Side-chain changes in a minibinder against DNA polymerase epsilon subunit 4

The target was DNA polymerase epsilon subunit 4 from Staphylinoidea.

Target sequence: MEDSEVVDQPETSQEEEPSENASPDKSSRSKLLKLPLARVKSIMKSDPDCQLISQDAIFLVTKASELFIELLAKETVNVTNQSKRKTVMKRDLEKVVETAANLCFLDGMLDS

Starting binder sequence: SAAEFIREFFKYIGGEEETEDRFIKVFVRLLKNEKPFRLFLKGLSPEAQEIFIEARKAFLASQ

Predicted structure:
């Protein structure tokens, strides 16, 4: 059944099929991680500046956190694949954080 | 299977929920820091940027 999704790739044997370019919307696939709203709310409230948090803010931050983790995982798997391994390691995430300028806010987080 | 991938990812980087919480906490802090947030956006597609911008706006408005 989902194996038919893999069959969506036969165009590469037929001719150059830009279907991977023609469907850039990753949100339908990136919705695979679900974070509990209560957990994200708790994390948001741990900041003393956040006294009253709207339900809309909790929802939107939750969805953004899911996307952030998915993007980070995707980049990390890319490093794993480049290393010819099939198992993700902590060093793969460390390399992502070290090499991506836009992830500098994560510096030092992985030291422990 | 996609859920299994994310769980495997956190398992290999040092734990399950506790590690996930640390990433979310750092990310929530990022939403309040304009310069690092703007830098974070530069590496992303316009679609992803919009999601993060809307979350930040809602978060800041609720303070």
């Amino acid at each position: 059944m989902e194996d038919s999704e893999v069959v969506d790739q036969p165009e590469t044997s037929q001719e150059e099929e830009p279907s991977e370019n023609a469907s850039p919307d990753k949100s339908s696939r990136s919705k695979l991680l679900k974070l509990p709203l209560a957990r994200v709310k708790s994390i948001m409230k741990s900041d003393p500046d956040c006294q009253l948090i709207s339900q809309d803010a909790i929802f939107l931050v939750t969805k953004a956190s899911e996307l952030f983790i998915e993007l980070l995982a995707k980049e990390t798997v890319n490093v794993t694949n480049q290393s010819k391994r099939k198992t993700v390691m902590k060093r793969d995430l460390e390399k992502v954080v070290e090499t991506a300028a836009n992830l500098c806010f994560l510096d030092g987080m992985l030291d422990s | 299977s996609a859920a299994e991938f994310i769980r495997e990812f956190f398992k290999y980087i040092g734990g399950e929920e506790e590690t996930e919480d640390r990433f979310i906490k750092v990310f929530v802090r990022l939403l309040k820091n304009e310069k690092p947030f703007r830098l974070f956006l530069k590496g992303l597609s316009p679609e992803a940027q919009e999601i993060f911008i809307e979350a930040r706006k809602a978060f800041l408005a609720s303070q």

All structures and binding outcomes described here were computational predictions, and none was measured.

Round 1. The starting binder, the first reference, received Asp21Tyr/Ile51Phe. Asp21 had touched target Ile43 and formed a salt bridge with target Arg39, while Ile51 lay against target Ala64 and Leu67. The pair was best thought of as neutral for predicted binding and was not kept. Tyr21 added target Leu35 and Pro36, and Phe51 added target Lys63. Binder Glu18 now paired with target Arg39, perhaps offsetting the lost bridge.

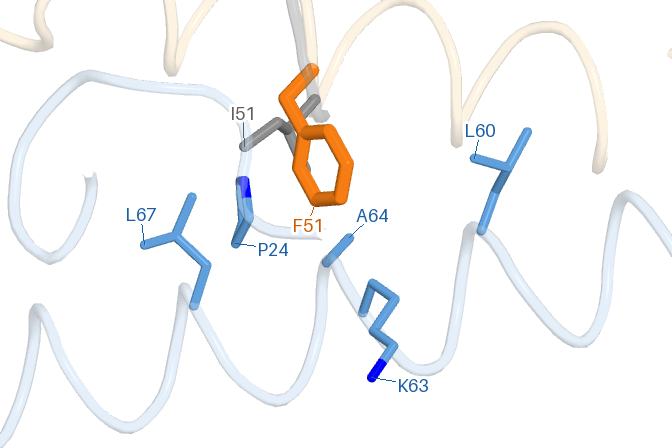
Ile51Phe is shown with the old side chain gray, the new one orange and target residues, including Lys63, Ala64 and Leu67, blue. The close-ups each come from a single predicted structure, whose polar contacts are dashed; only those that persist from model to model count as bonds in the text.

Round 2. Ile51Phe/Ala55Phe/Gln63Arg repeated one change and also replaced Ala55, which rested on target Leu60 and Val61, and Gln63, which grazed the target loop around Cys50. If these changes were made, binding was expected to be far poorer. Phe55 met target Leu60, Lys63 and Ala64, while binder helix 2 lost contacts. Because Phe51 had been tolerated before, crowding by Phe55, alone or with that neighbouring ring, seemed the likeliest cause.

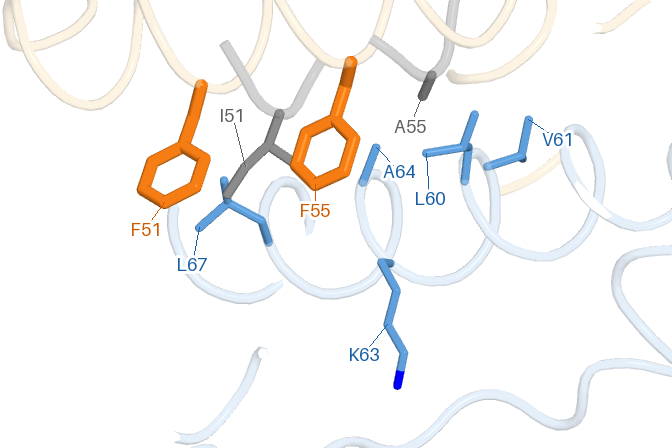
Ala55Phe and Ile51Phe are shown with target Leu60, Val61, Lys63, Ala64 and Leu67.

Round 3. Val26Ala/Leu39Asn replaced a valine touching target Phe105, Leu106 and Met109 and a leucine touching target Ala101 and Asn102. The changes made predicted binding essentially no different. Ala26 retained target Phe105 and Met109, and Asn39 hydrogen-bonded to the backbone of target Ala101, which may have compensated for the reduced nonpolar surface.

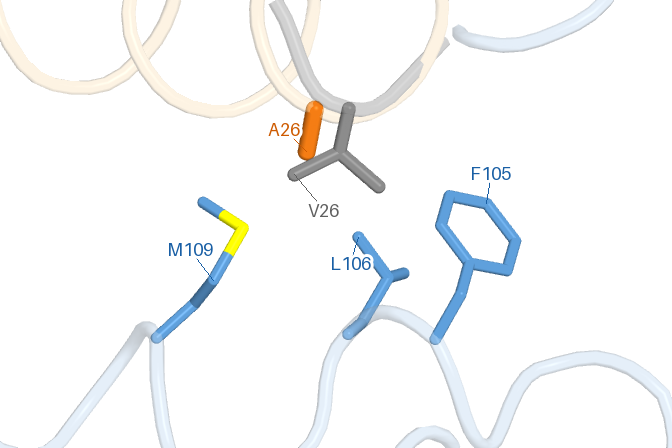
Val26Ala is shown with target Phe105, Leu106 and Met109.

Round 4. Ala2Ser/Tyr12Arg altered binder helix 1, where Ala2 touched target Leu32 and Tyr12 touched target Val88. Computed against the reference, the outcome was positive for binding, and both changes were carried forward in a new reference. Ser2 only grazed target Ser30, Leu32 and Leu33, while Arg12 stayed on target Val88, plausibly through its aliphatic stem. These contacts did not explain the gain.

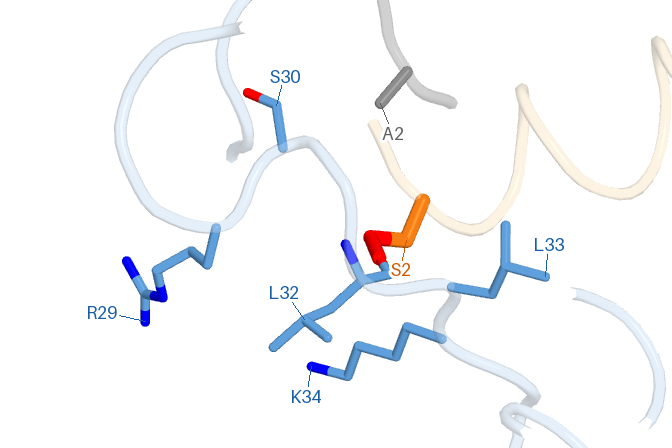
Ala2Ser is shown near target Ser30, Leu32 and Leu33, with the old binder superposed on the new pose.

Round 5. Ile6Leu/Phe27Leu/Leu39Lys affected three binder helices. Ile6 had touched target Leu33, Phe27 target Ala64, Ser65 and Phe68, and Leu39 target Ala101 and Asn102. The predicted outcome was a less stable complex. Leu6 shifted to target Glu70, Leu27 kept the ring's partners, and Lys39 retained only target Ala101. Binder Arg22 also lost its hydrogen bond to target Met109. Looser packing was a plausible cause, although no single change could be blamed.

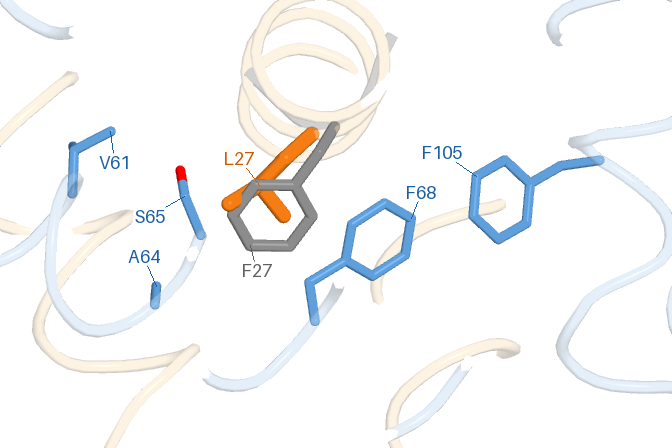
Phe27Leu is shown with target Ala64, Ser65, Phe68 and Phe105.

Round 6. Phe9Val/Glu17Ala/Leu30Met replaced a ring lying on target Ala73 and Thr76, a glutamate skimming target Arg39 and a leucine against target Phe105. The set could be regarded as neutral for modelled binding. Val9 touched target Val88, Ala17 had no stable partner, and Met30 remained on target Phe105. Binder Ile6 reached target Ala73, possibly covering some of the vacated surface.

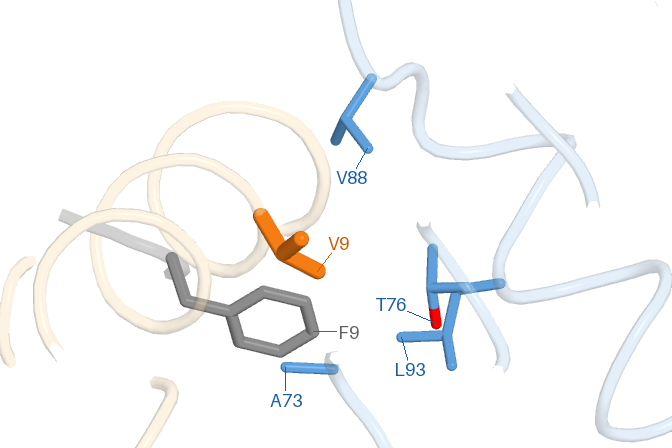
Phe9Val is shown with target Ala73, Thr76, Val88 and Leu93.

Round 7. Ser2Ala/Arg22Ser/Leu39Glu restored alanine at the loosely engaged position 2. It also replaced Arg22, which hydrogen-bonded to the backbone of target Met109, and Leu39, beside target Ala101 and Asn102. With these changes, binding was predicted to be poorer. All three new residues made only glancing contacts. Serine was probably too short to reach the target backbone, and glutamate may have suited position 39 less than uncharged leucine or asparagine.

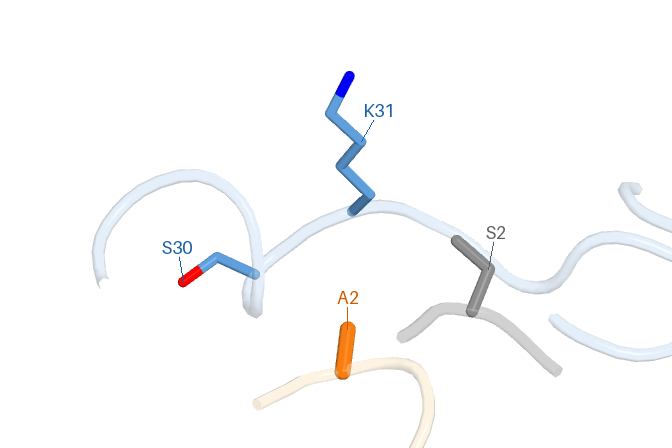
Ser2Ala is shown near target Ser30 and Lys31, with the old binder superposed on the new pose.

Round 8. Ser2Asn/Phe5Glu/Arg22Gln changed the lightly engaged Ser2, a phenylalanine with no stable partner and the arginine bonded to target Met109. The changes left computed binding about the same. Asn2 settled against target Leu33, Glu5 stayed free, and Gln22 only brushed target Met109. The arginine's hydrogen bond thus appeared dispensable, unless the new Asn2 contact masked its loss.

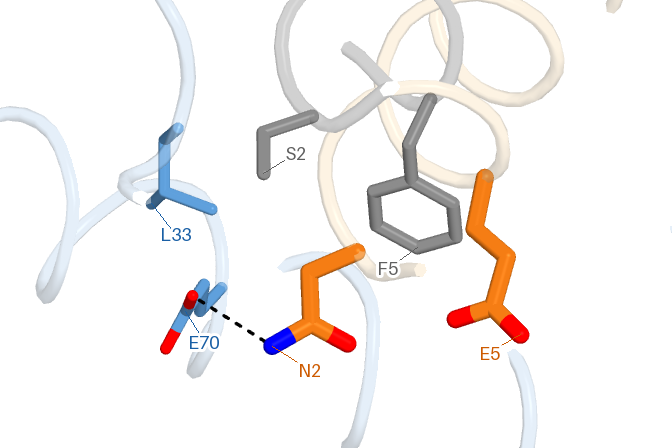
Ser2Asn and Phe5Glu are shown near target Leu33 and Glu70, with the old binder superposed on the new pose.

Round 9. Ile6Leu/Glu17Asp/Leu39Glu replaced residues lying, respectively, against target Leu33, near target Arg39, and on target Ala101 and Asn102. Relative to the reference, the computed outcome was negative for binding. Leu6 touched target Leu33 and Glu70, Asp17 had no lasting contact, and Glu39 merely grazed target Asn102. Leucine at position 6 and charge at position 39 had each accompanied earlier losses, so either could have contributed.

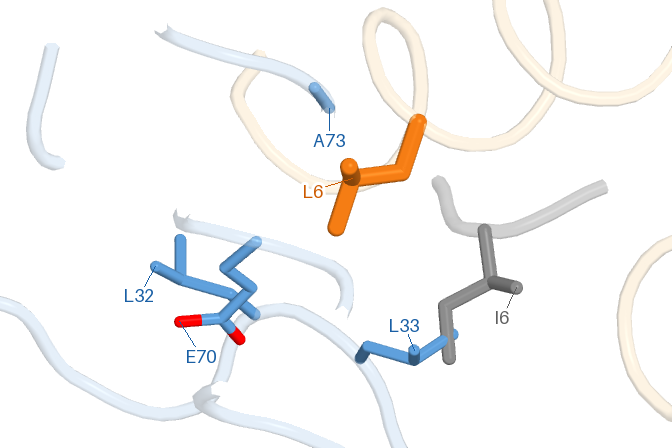
Ile6Leu is shown near target Leu32, Leu33, Glu70 and Ala73, with the old binder superposed on the new pose.

Round 10. Phe52Asp/Ala55Lys altered binder helix 4, where Phe52 lay against target Ala64, Leu67, Phe68 and Leu71, and Ala55 against target Leu60 and Val61. The predicted outcome was a greatly destabilized complex. Asp52 made no stable contact, Lys55 moved to target Lys63 and Ala64, and binder Ile51 and Ala58 lost their packing. This largely nonpolar face probably could not repay the cost of stripping water from charged groups.

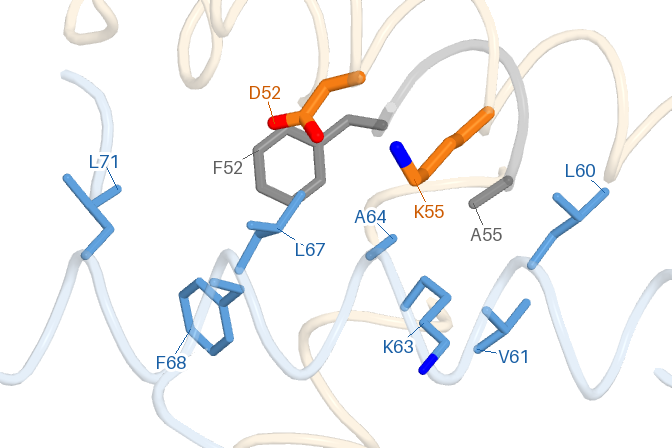
Phe52Asp and Ala55Lys are shown with target Leu60, Lys63, Ala64, Leu67, Phe68 and Leu71.

Round 11. Ala3Lys/Arg22Ile replaced an alanine with no steady partner and the arginine bonded to target Met109. The pair amounted to a downgrade in predicted binding. Lys3 reached target Leu32, but Ile22 only skimmed target Met109 and Leu110, and binder Phe23 lost target Leu106. Given the tolerance of glutamine, position 22 may have preferred a long polar side chain, although an effect of Lys3 was not excluded.

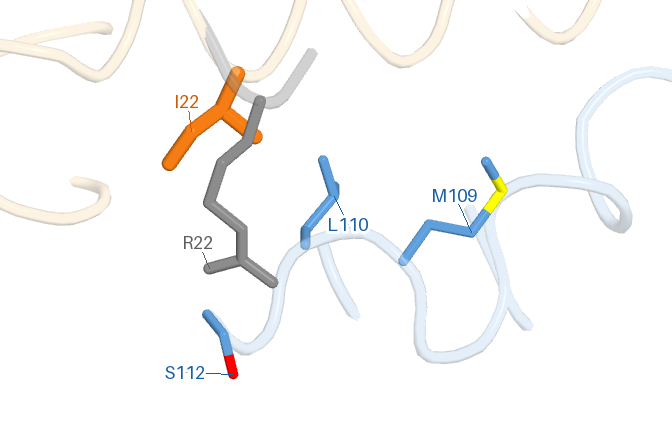
Arg22Ile is shown with target Met109, Leu110 and Ser112.

Round 12. Ser2Ile/Glu17Tyr/Ile24Phe changed two marginal contacts, near target Leu32 and Arg39, and an isoleucine set against target Leu35 and Ile43. If this set was introduced, binding was expected to be poorer. Ile2 had no stable partner, Tyr17 lay on target Arg39, and Phe24 kept the isoleucine's partners. Binder Ile6 and Asp21 lost target Leu33 and Ile43, respectively, suggesting that the added bulk displaced neighbours.

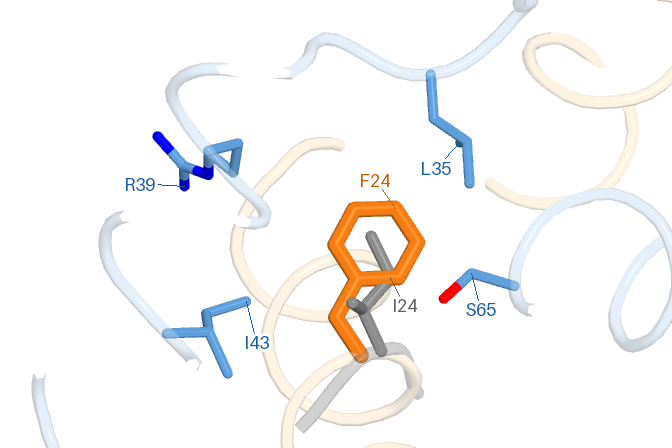
Ile24Phe is shown with target Leu35, Arg39, Ile43 and Ser65.

Round 13. Ala3Tyr/Leu30Phe/Glu54Trp placed aromatic rings where Ala3 had been free, Leu30 had touched target Phe105 and Glu54 had grazed target Leu60. The changes made predicted binding weaker. Tyr3 reached target Lys34, Leu35 and Pro36, while the other rings found no new partners. Binder Ile6 lost target Leu33 and binder Val26 lost target Leu106, so the rings may have disturbed existing packing.

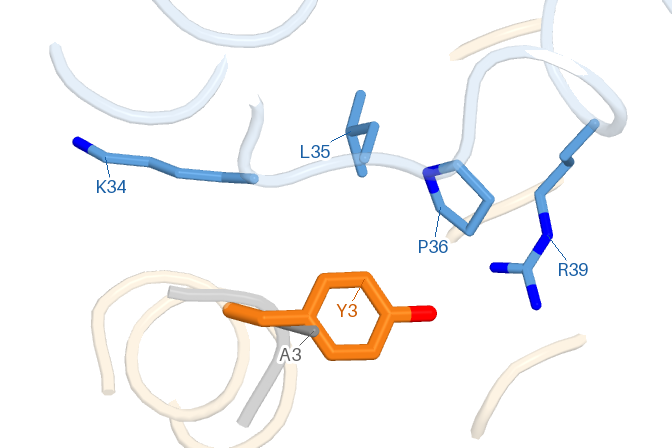
Ala3Tyr is shown with target Lys34, Leu35, Pro36 and Arg39.

Round 14. Arg22Lys/Val26Ala/Val28Leu altered binder helix 2. Arg22 had bonded to target Met109, Val26 had touched target Phe105, Leu106 and Met109, and Val28 had touched target Met44. Computed against the reference, the outcome was flat for binding. Lys22 and Ala26 made only light contacts, whereas Leu28 spanned target Ile43 and Met44, and binder Lys32 paired with target Asp49. Gains and losses plausibly cancelled.

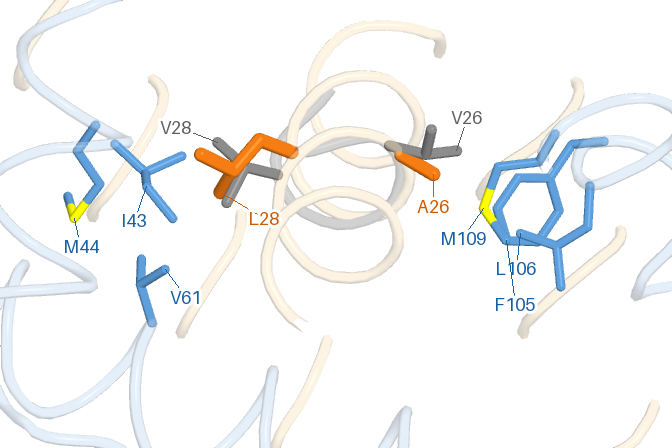
Val26Ala and Val28Leu are shown with target Ile43, Met44, Phe105, Leu106 and Met109.

Round 15. Ala3Gln/Ile6Val replaced the unengaged Ala3 and shortened the isoleucine on target Leu33. The modelled outcome was a complex of essentially unchanged stability. Gln3 touched target Leu32 and Val6 moved to target Ile69, apparently trading one nonpolar contact for another.

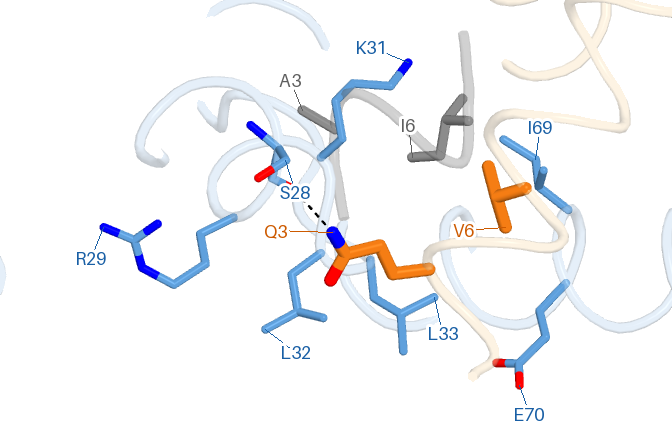
Ala3Gln and Ile6Val are shown with target Leu32, Leu33, Ile69 and Glu70.

Round 16. Ile6Gln/Phe10Leu/Arg22Lys replaced residues contacting target Leu33, Ile69 and Met109, respectively. The set could be thought of as an upgrade to predicted binding, and all three changes entered the reference. Gln6 lay against target Leu32, Leu33, Ile69 and Glu70 and hydrogen-bonded to the backbones of target Leu33 and Glu66. Leu10 kept target Ile69, while Lys22 touched target Met109 and hydrogen-bonded to target Ser112. The glutamine amide, able both to donate and to accept hydrogen bonds, may have helped by bridging a target loop and helix, but its contribution was not isolated.

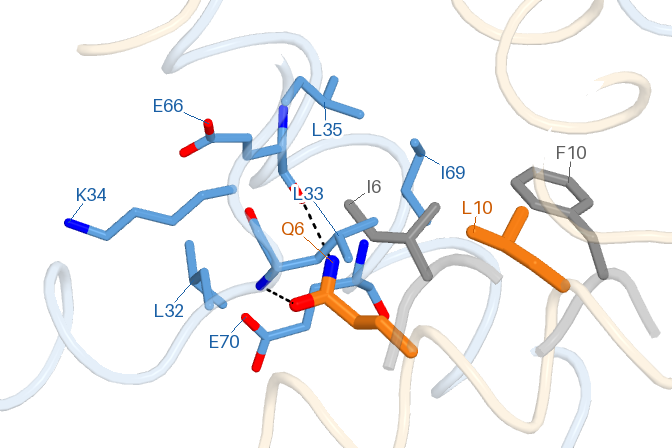
Ile6Gln and Phe10Leu are shown with target Leu32, Leu33, Glu66, Ile69 and Glu70.

Round 17. Phe9Leu/Glu17Asp/Phe40Tyr was applied to the new reference. There Phe9 touched target Ile69, Leu72, Ala73 and Thr76, Glu17 formed a salt bridge with target Arg39, and Phe40 sat among target Phe68, Leu103 and Phe105. With these changes, binding was expected to be poorer. Leu9 touched target Ala73, Val77 and Val88, Asp17 lost the bridge, and Tyr40 preserved the ring's contacts. Weaker anchoring of binder helix 1, the shorter acid or a hydroxyl in nonpolar surroundings could each have contributed.

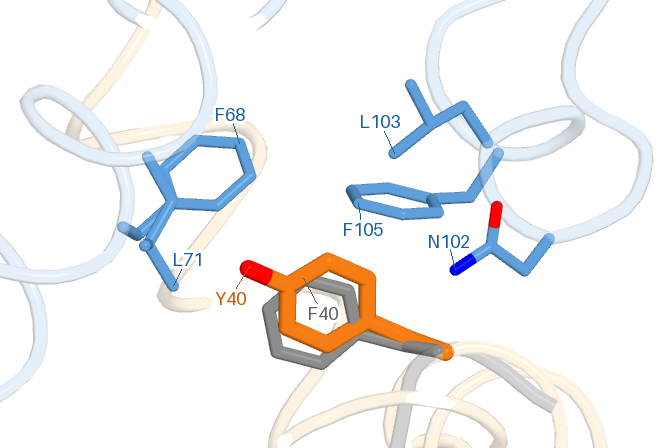
Phe40Tyr is shown with target Phe68, Leu71, Asn102, Leu103 and Phe105.

Round 18. Leu10Tyr/Phe40Ala replaced the leucine on target Ile69 and the phenylalanine among target Phe68, Leu103 and Phe105, whose backbone also bonded to target Asn102. The changes made predicted binding far weaker. Tyr10 stayed on target Ile69, but Ala40 retained only target Phe105. Removing the ring probably left a hydrophobic cavity, although Tyr10 may also have disturbed binder Gln6, which lost its bond to target Glu66.

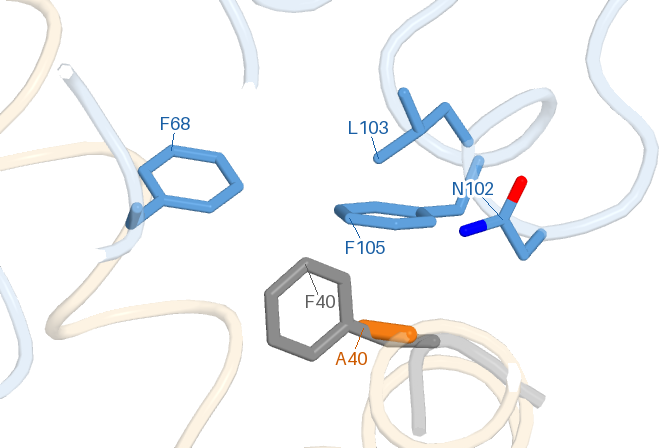
Phe40Ala is shown with target Phe68, Asn102, Leu103 and Phe105.

The best design overall came from round 16 and carried Ala2Ser/Ile6Gln/Phe10Leu/Tyr12Arg/Arg22Lys. Its interface was modelled with confidence, and its predicted binding was far better than that of the starting binder.

Final binder sequence: SSAEFQREFLKRIGGEEETEDKFIKVFVRLLKNEKPFRLFLKGLSPEAQEIFIEARKAFLASQ

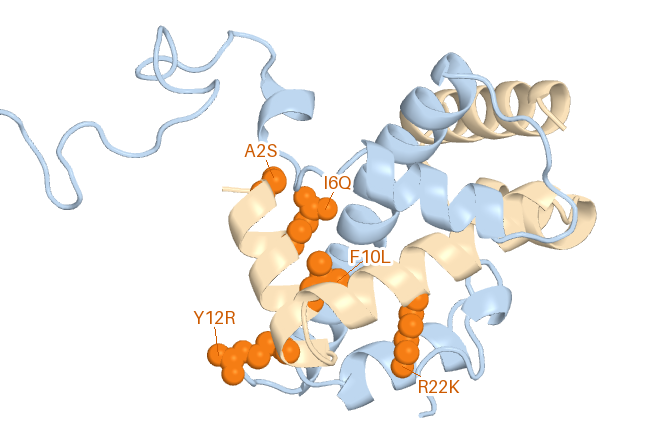
The final complex is shown with the target pale blue, the binder pale orange and the side chains that differ from the start as orange spheres.

The predictions favored a binder with an aromatic core around target Phe68, supplied by binder Phe23, Phe27, Phe40 and Phe52. Every set that replaced one of the last three fared worse, severely so with Ala40 or Asp52, while Phe23 was never varied. Beside this core, they favored a small residue at binder position 55, facing target Leu60 and Val61, isoleucine over phenylalanine at position 24, and an uncharged residue at position 39.

At the edges, the predictions favored long polar side chains on the binder: glutamine at position 6 to reach the target backbone, arginine at 12 beside target Val88, and lysine, arginine or glutamine at 22 near target Met109. Acidic binder residues at 17, 20 and 21 complemented target Arg39 in the final model. Because changes always came in groups, these preferences remained inferences. The predictions argued against charge on the nonpolar face of binder helix 4, removal of core rings, and several bulky additions at once, particularly where the surfaces already met closely.